A nanobody against a Rhodospirillales transcriptional regulator

Our starting design is a 121-residue nanobody that sits against its target using all three CDR loops and part of its framework. The target is a transcriptional regulator from Rhodospirillales, or possibly one domain of it.

Target sequence: MTSFHLITDDELARFSAVLRENGWGEEAFELQDEELDQAQAEVENCTGQVGIRNLVTQAVEVYRLGPGWEWVADFSRDLSNGKFGQPPGTTPRI

Starting nanobody: QVQLVESGGGLVQAGGSLRLSCAASGFTESPTLMWWYRQAPGKEREWVAAIAVKSGGFWYADSVKGRFTISRDNAKNTVYLQMNSLKPEDTAVYYCNVLELVSKLRYDNYWGQGTQVTVSA

Modelled complex:
Amino acid sequence: MTSFHLITDDELARFSAVLRENGWGEEAFELQDEELDQAQAEVENCTGQVGIRNLVTQAVEVYRLGPGWEWVADFSRDLSNGKFGQPPGTTPRI
Amino acid sequence: QVQLVESGGGLVQAGGSLRLSCAASGFTESPTLMWWYRQAPGKEREWVAAIAVKSGGFWYADSVKGRFTISRDNAKNTVYLQMNSLKPEDTAVYYCNVLELVSKLRYDNYWGQGTQVTVSA
């Protein structure tokens, strides 16, 4: 069972795919969604947010959720631009 | 009860080596990610090295690349930091930090009490 209220299983699957495409494992990231109250939702023009933390570098970004927002795409762009640091090293093959 | 036991710190001359250990016990599930951090007097705590328990993926801070090696022994739930070519600027308290998965993409973390490393000129 997911522990998320605003993020769907399909979105989580896409998030995992973005990580793999960029050389990351899920173990390096923590996510937390949060529904905004109505006053905040009107100010922020969104219904909720998701915080994403890289557990290795402690880099954090917050993305808007709701109609007109594409948080997985926003995350993918930031990840590929290096906002969360470098993916893990591996032992060279001989 | 979750316990992290750090060892291997001490006094060493510049150019020397030390091996730190962090033995983890009392978890209900296997740890997912294990780190070494350090904090010098008057400075903020900084990340040093990390290892992913399952994949073996690793990361190093630029200041220690080529000198430090992180490794693990999964049978003992122990992570090591081999520190070679030590410099006075490596002087710090070294902390072990361990993550345990509690739900999808959510973790609890645990910290050791630290072990002192002192590198004399």

Every structure here is computed, and every change in binding reflects how a prediction rates the interface, with nothing measured. Residues are numbered sequentially along each chain, without an antibody numbering scheme.

At the outset, the binder's CDR3 lies against the target's helical Phe15, Glu26 and Glu27 and its strand residues Glu30 to Gln32. The binder's Trp35, Trp47 and Trp59 gather around the target's Leu55 and Val56, while CDR2 also meets the target loop from Gln86 to Thr90. Each trial makes replacements in the best nanobody so far, the parent sequence, and is compared with it.

Trial 1. We begin in CDR3 with Leu99Ala and Leu105Phe. Leu99 rests on the target's Leu55, and Leu105 touches the target's Phe15, Glu26 and Leu31, forming a backbone hydrogen bond with the last. The pair is predicted to be very helpful and enters the parent sequence. Ala99 has no lasting contact, but Phe105 keeps the old partners and adds the target's Leu12 and Leu19. The larger ring probably fills this hydrophobic pocket better, though the two replacements are not tested apart.

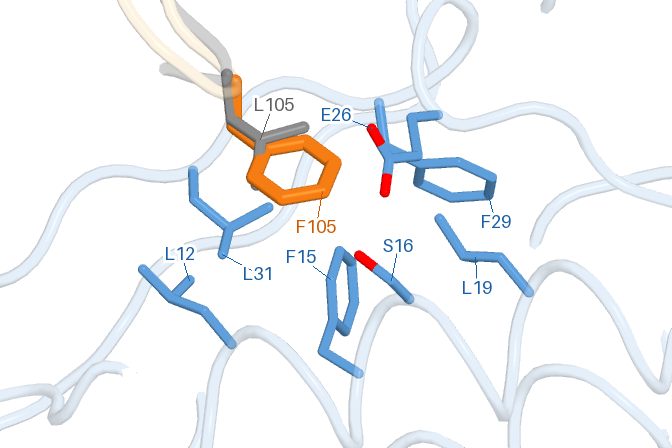
Leu105Phe beside target Leu12, Phe15, Leu19 and Leu31, with the old side chain gray, the new one orange and target residues blue. Throughout, dashed lines are the polar contacts of just the one model drawn; some don't hold up in repeat predictions, and the text doesn't count them.

Trial 2. Ser103Gly and Phe105Gly remove two CDR3 side chains. The serine only grazes the target's Met1 and Thr2, while the phenylalanine occupies the pocket. The variant ranks far lower, and the prediction cannot place it reliably. Two glycines would empty the pocket and loosen the loop, either of which could be costly.

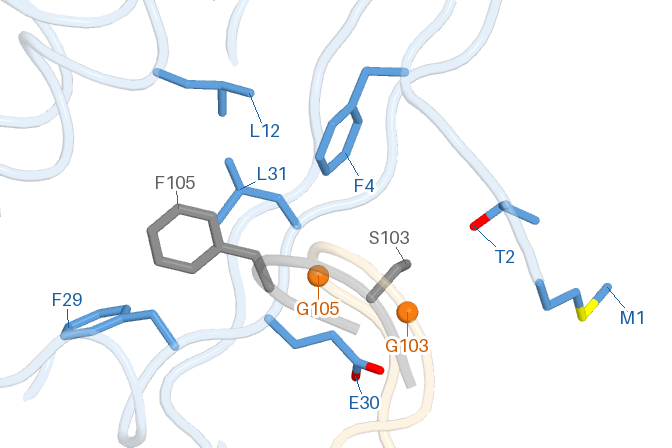
Phe105Gly and Ser103Gly laid onto the parent's pose, near target Met1, Thr2, Leu12 and Leu31.

Trial 3. Next come Pro31Ile in CDR1 and Tyr107Phe in CDR3. The proline has no regular target partner. The tyrosine lies against the target's Glu27, Glu30 and Leu55 and hydrogen bonds to the Glu26 backbone. This variant ranks higher and becomes the parent sequence. Phe107 keeps the packing, gives up the Glu26 bond and restores a backbone bond to Glu30 lost in trial 1. Ile31 stays off the target, and we cannot say which replacement earns the gain.

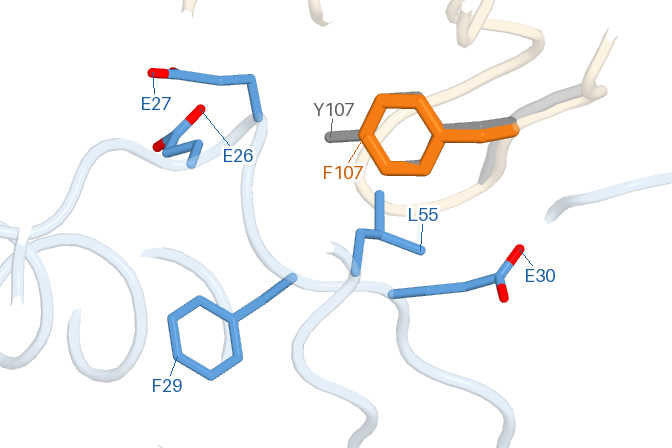
Tyr107Phe among target Glu26, Glu27, Glu30 and Leu55.

Trial 4. Leu101Lys and Lys104Ile move a positive charge within CDR3. Leu101 makes no steady contact, and Lys104 brushes the target's Phe4, Ser16 and Glu26. Together they are predicted to be very harmful. Lys101 finds no partner and Ile104 packs against the target's Phe4 and Leu12, but the binder loses Trp47's contact with Val56 and Phe107's bond to Glu30. The new packing may come at the price of a shifted fit.

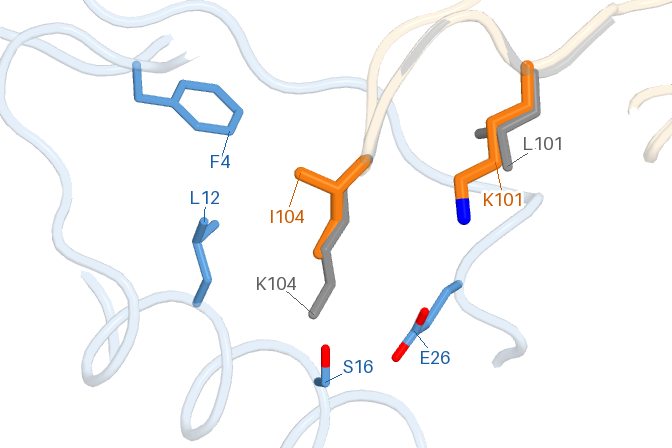
Lys104Ile and Leu101Lys, with target Phe4, Leu12, Ser16 and Glu26.

Trial 5. Now take Gly56Asn in CDR2 and Val102Tyr in CDR3. The glycine just reaches the target's Gly89, and the valine has no stable contact. The result ranks lower. Asn56 loses that light touch, while Tyr102 only skims the target's Thr2. These small contact changes do not explain the drop.

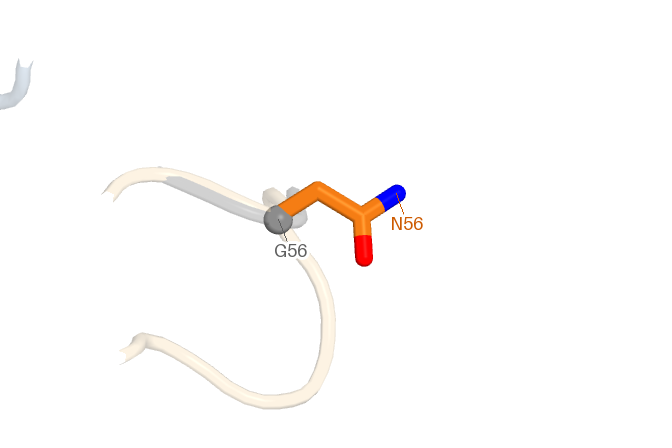
Gly56Asn, with no target residue close enough to be drawn.

Trial 6. Gly56Leu and Phe58Met in CDR2 accompany Phe105His. Gly56 is at the edge of the site, Phe58 lies on the target's Gly89 and shares a backbone hydrogen bond with it, and Phe105 fills the pocket. The combination ranks much lower, with no dependable binding arrangement. Polar histidine seems a poor match for a leucine-lined pocket, but the CDR2 replacements could contribute too.

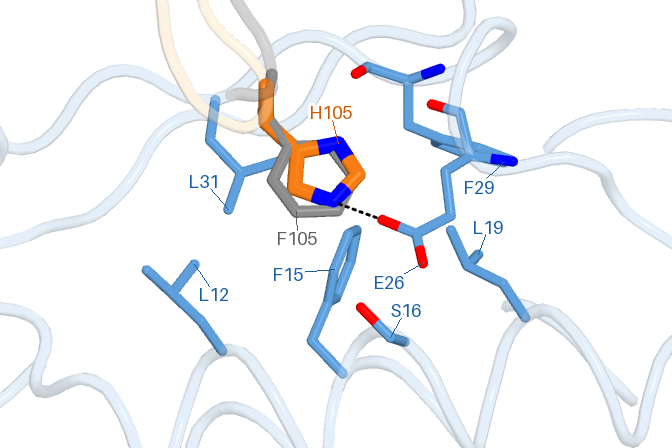
Phe105His with target Leu12, Phe15, Leu19 and Leu31.

Trial 7. Gly56Asn returns, this time with Gly57Thr. Both glycines lightly touch the target's Gly89, and Gly57 also its Pro88. The prediction is that this is very harmful. Thr57 packs against Pro88 and the binder's Phe58 reaches Pro92, but Asn56 has no partner and Trp47 leaves the target's Val56. Glycine permits backbone angles that other residues resist, and this CDR2 turn may depend on them.

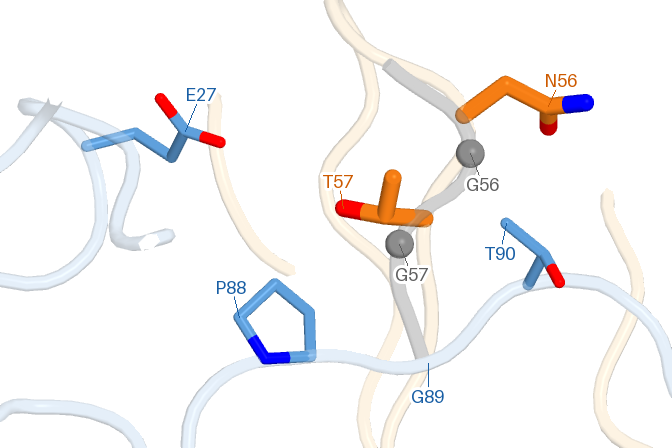
Gly57Thr and Gly56Asn near target Glu27, Pro88, Gly89 and Thr90.

Trial 8. Back in CDR3, we have Lys104Pro and Phe107Tyr. The lysine's contacts are faint, whereas the phenylalanine lies against the target's Glu27, Glu30 and Leu55. The pair is predicted to be harmless but no improvement, so the parent sequence stays. Pro104 grazes the target's Ser3 and Phe4. Tyr107 keeps the packing and bonds to the target backbone at Glu26 and Phe29, while Phe105 loses touch with Leu19. Either ring seems to serve at 107, and lysine at 104 appears dispensable.

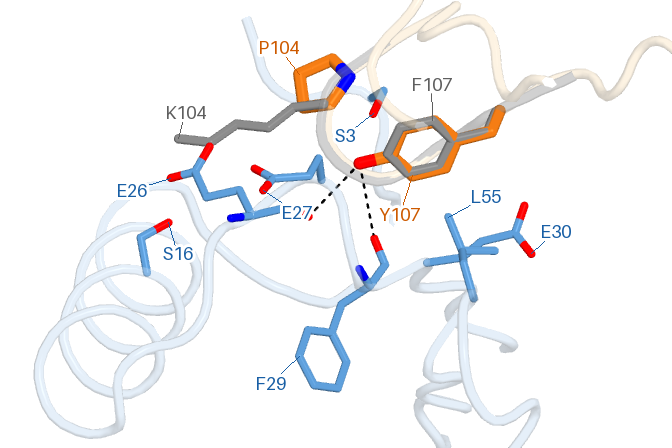
Phe107Tyr and Lys104Pro with target Ser3, Glu26, Glu27, Phe29, Glu30 and Leu55.

Trial 9. Leu33Val and Phe58Leu shrink two hydrophobic side chains. Leu33, in CDR1, spans the target's Glu27 and Leu55, and Phe58 holds its Gly89. This design ranks far lower. Val33 reaches only Glu27, Leu58 merely brushes Pro88 without the backbone bond, and Trp47 loses the target's Val56. Reach and shape probably matter here as well as hydrophobicity.

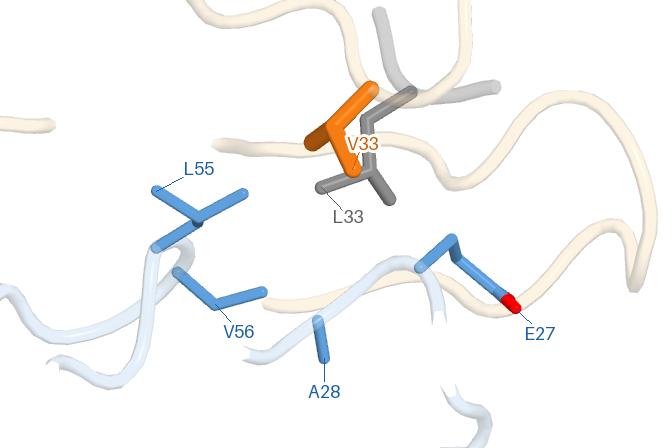
Leu33Val near target Glu27, Ala28, Leu55 and Val56.

Trial 10. Lys104Trp adds a ring at a lightly touching position, and Phe107Ser removes the one against the target's Glu27, Glu30 and Leu55. The exchange is predicted to be very harmful. Trp104 meets the target's Leu12 and Ala13 and hydrogen bonds to Glu26, but Ser107 retains only the backbone bond to Glu30, and Trp47 again leaves Val56. The new contacts apparently cannot make up for the lost packing.

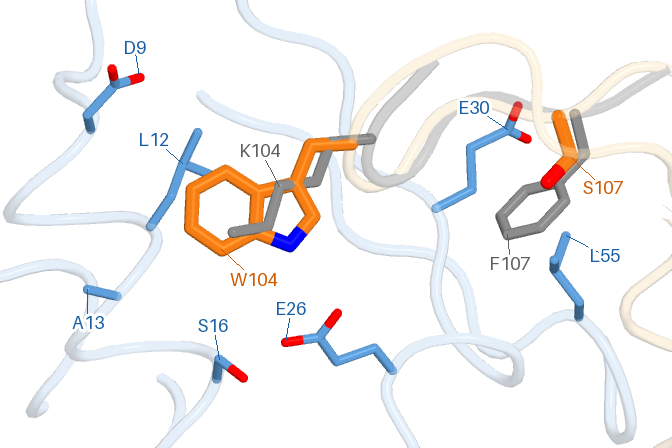
Lys104Trp and Phe107Ser with target Leu12, Ala13, Glu26, Glu30 and Leu55.

Trial 11. In CDR1, Leu33Pro and Trp35Gly alter two residues resting on the target's Leu55, with Leu33 also meeting Glu27. The variant ranks much lower. Pro33 touches Leu55 and Val56, Gly35 has no lasting contact, and the binder's Tyr37 and Trp47 gain bonds to the Val56 backbone. Removing the tryptophan likely leaves a gap, and proline may strain the binder's backbone.

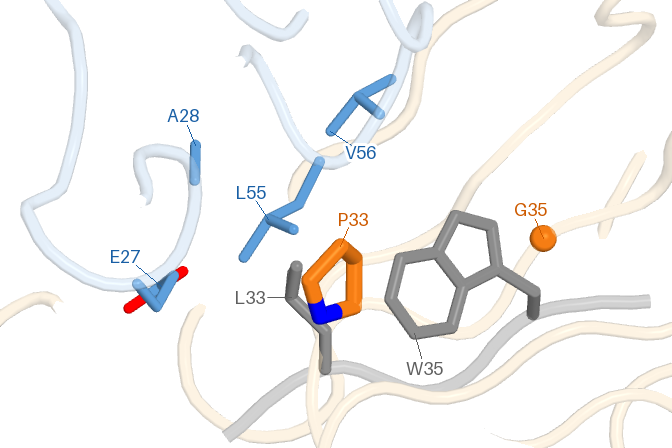
Leu33Pro and Trp35Gly beside target Glu27, Leu55 and Val56.

Trial 12. Ala52Gly and Phe58Asp in CDR2 join Lys104Glu. Ala52 sits against the target's Glu27, Phe58 against its Gly89, and Lys104 near its Glu26. These are predicted to do great harm. All three new residues make only glancing contact, and the backbone bond to Gly89 disappears. Lost packing is a plausible cause, and added negative charge may suit this glutamate-rich surface poorly.

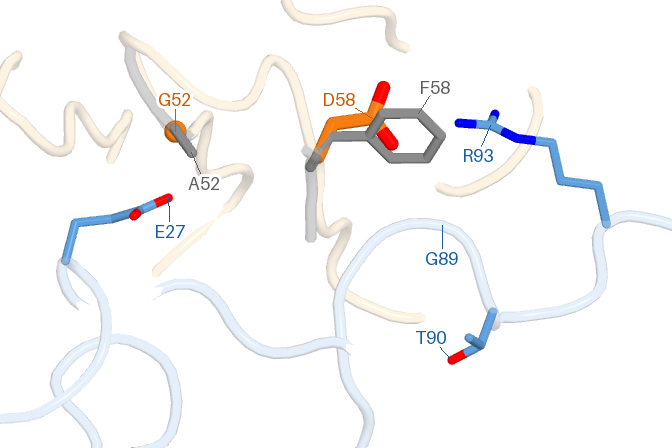
Phe58Asp and Ala52Gly with target Glu27, Gly89, Thr90 and Arg93.

Trial 13. Consider Trp59Ser in CDR2 with Arg106Ile in CDR3. The tryptophan contacts the target's Trp24, Val56 and Pro88 and hydrogen bonds to the Gln86 backbone. The arginine bonds to the target's Gln32 and Leu31 backbone. The pair ranks far lower. Ser59 hardly reaches Val56, and Ile106 trades its bonds for packing on the target's Thr2 to Phe4. The binder's Leu33, Trp47 and Ala52 also lose contacts, suggesting that the site has lost an anchor.

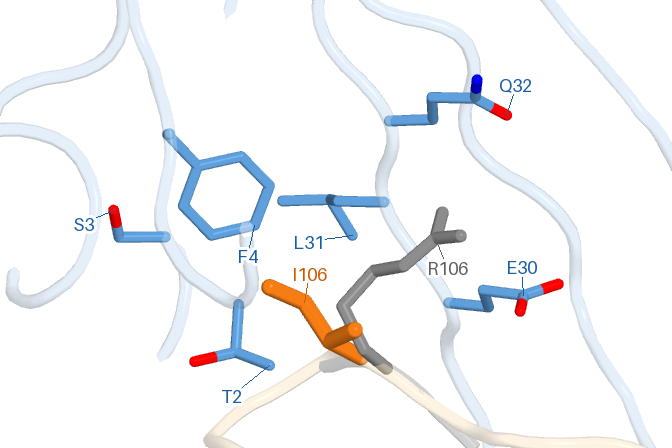
Arg106Ile with target Thr2, Ser3, Phe4, Leu31 and Gln32.

Trial 14. Trp35Phe and Trp59Tyr keep both positions aromatic. Trp35 lies on the target's Leu55, and Trp59 bridges its Trp24, Val56 and Pro88. The outcome is predicted to be very harmful. Phe35 still meets Leu55, but Tyr59 loses Trp24 and the Gln86 bond. The binder's Leu33, Trp47 and Ala52 lose the same contacts as in trial 13. Since both variants replace Trp59, its broad ring and hydrogen-bonding NH probably help seat this face.

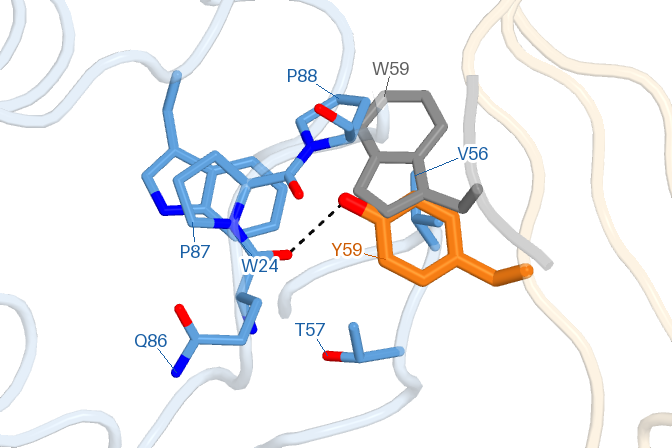
Trp59Tyr with target Trp24, Val56, Gln86 and Pro88.

Trial 15. Leu33Arg and Ala52Tyr enlarge two residues that touch the target's Glu27, with Leu33 also on Leu55. The variant ranks far lower, and no trustworthy complex emerges. Although arginine could pair with glutamate, two bulky side chains probably crowd this close-fitting spot.

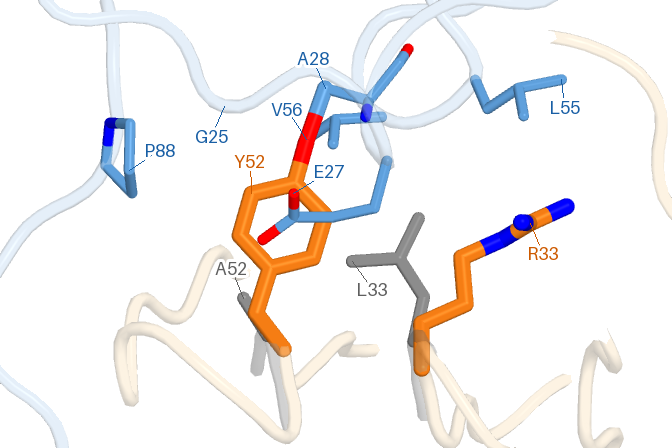
Ala52Tyr and Leu33Arg near target Glu27, Ala28, Leu55 and Val56.

Trial 16. Ser30Asn in CDR1 comes with Leu101Lys and Asp108Arg in CDR3. None of the old residues has a steady target contact. The set is predicted to be helpful and joins the parent sequence. The new residues also stay off the target, so contacts do not explain the gain. Added positive charge may complement the acidic target, or the loops may settle differently. Lys101 is tolerated here, which makes Ile104 the likelier problem in trial 4.

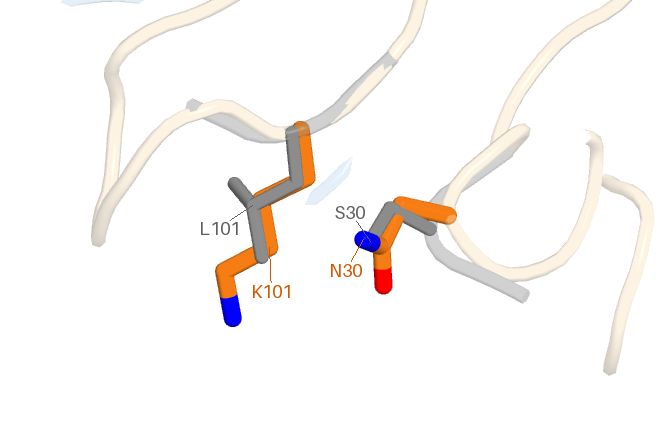
Ser30Asn and Leu101Lys, with no target residue close enough to be drawn.

Trial 17. Leu33Phe, Phe58Trp and Arg106Asp change one residue in each CDR. In this parent, Leu33 touches the target's Glu27, Leu55 and Val56, and Phe58 its Gly89 and Thr90. Arg106 lies on the target's Phe4 and bonds to its Leu31 backbone. The design ranks much lower, and its position on the target is uncertain. Oversized rings or the charge reversal could be responsible.

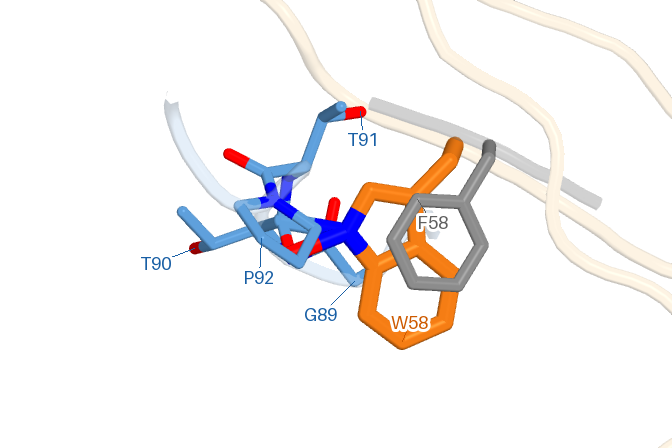
Phe58Trp beside target Gly89, Thr90, Thr91 and Pro92.

Trial 18. Ser55Asn, Gly57Ala and Phe58Leu all fall in CDR2. Ser55 grazes the target's Glu27, Gly57 skims its Pro88 and Gly89, and Phe58 holds Gly89 and Thr90. They are predicted to be harmful. Asn55 remains marginal and Ala57 packs against Pro88, but Leu58 loses the Gly89 bond, as in trial 9. The binder's Trp35 and Trp59 also lose the target's Val56 and Pro87, respectively. The phenyl ring may help align the two backbones.

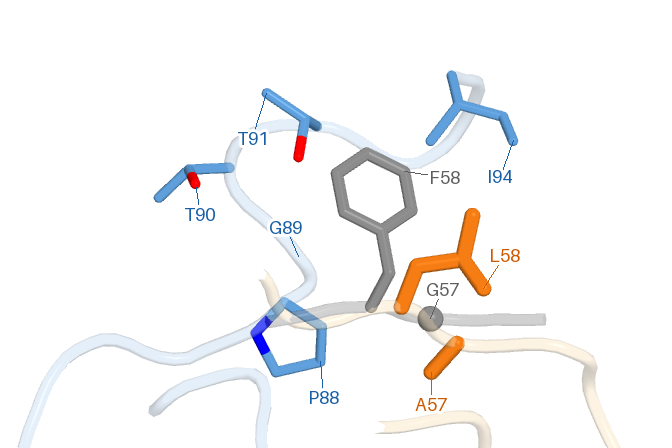
Phe58Leu and Gly57Ala with target Pro88, Gly89 and Thr90.

The best design is therefore the one from trial 16, carrying Ser30Asn, Pro31Ile, Leu99Ala, Leu101Lys, Leu105Phe, Tyr107Phe and Asp108Arg. It ranks far higher than the start, and its interface is predicted with confidence.

Final nanobody: QVQLVESGGGLVQAGGSLRLSCAASGFTENITLMWWYRQAPGKEREWVAAIAVKSGGFWYADSVKGRFTISRDNAKNTVYLQMNSLKPEDTAVYYCNVAEKVSKFRFRNYWGQGTQVTVSA

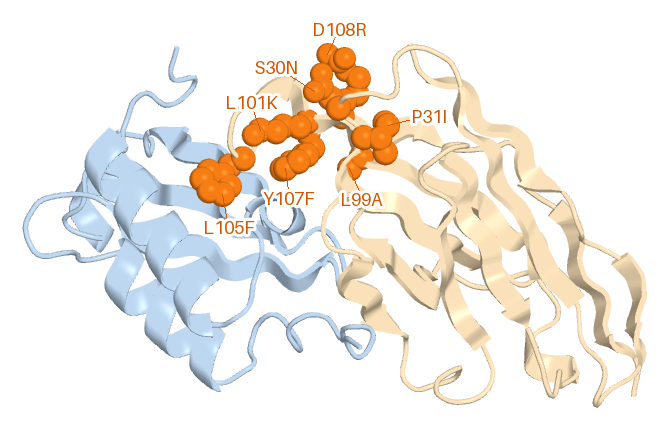
The final complex, with the target pale blue, the binder pale orange and side chains that differ from the start as orange spheres.

So what does this target want from a binder? Replacements always came in groups, so each preference is an inference. In CDR3, the predictions favor phenylalanine at 105 for the target's pocket of Leu12, Phe15, Leu19 and Leu31. They favor keeping Arg106 beside it, and either phenylalanine or tyrosine at 107 across the target's Glu27, Glu30 and Leu55.

Around the target's Leu55 and Val56, they favor the binder's Leu33, Trp35, Trp47 and Trp59, with a small alanine at 52 against the target's Glu27. The target's Gly89 loop appears best met by Phe58 and its backbone bond, preceded by glycines at 56 and 57. Positive charge away from the contact surface may help. The predictions argue against shrinking the aromatic anchors, crowding positions 33 and 52, adding acidic residues at the interface, and trading the central fit for new contacts at the rim.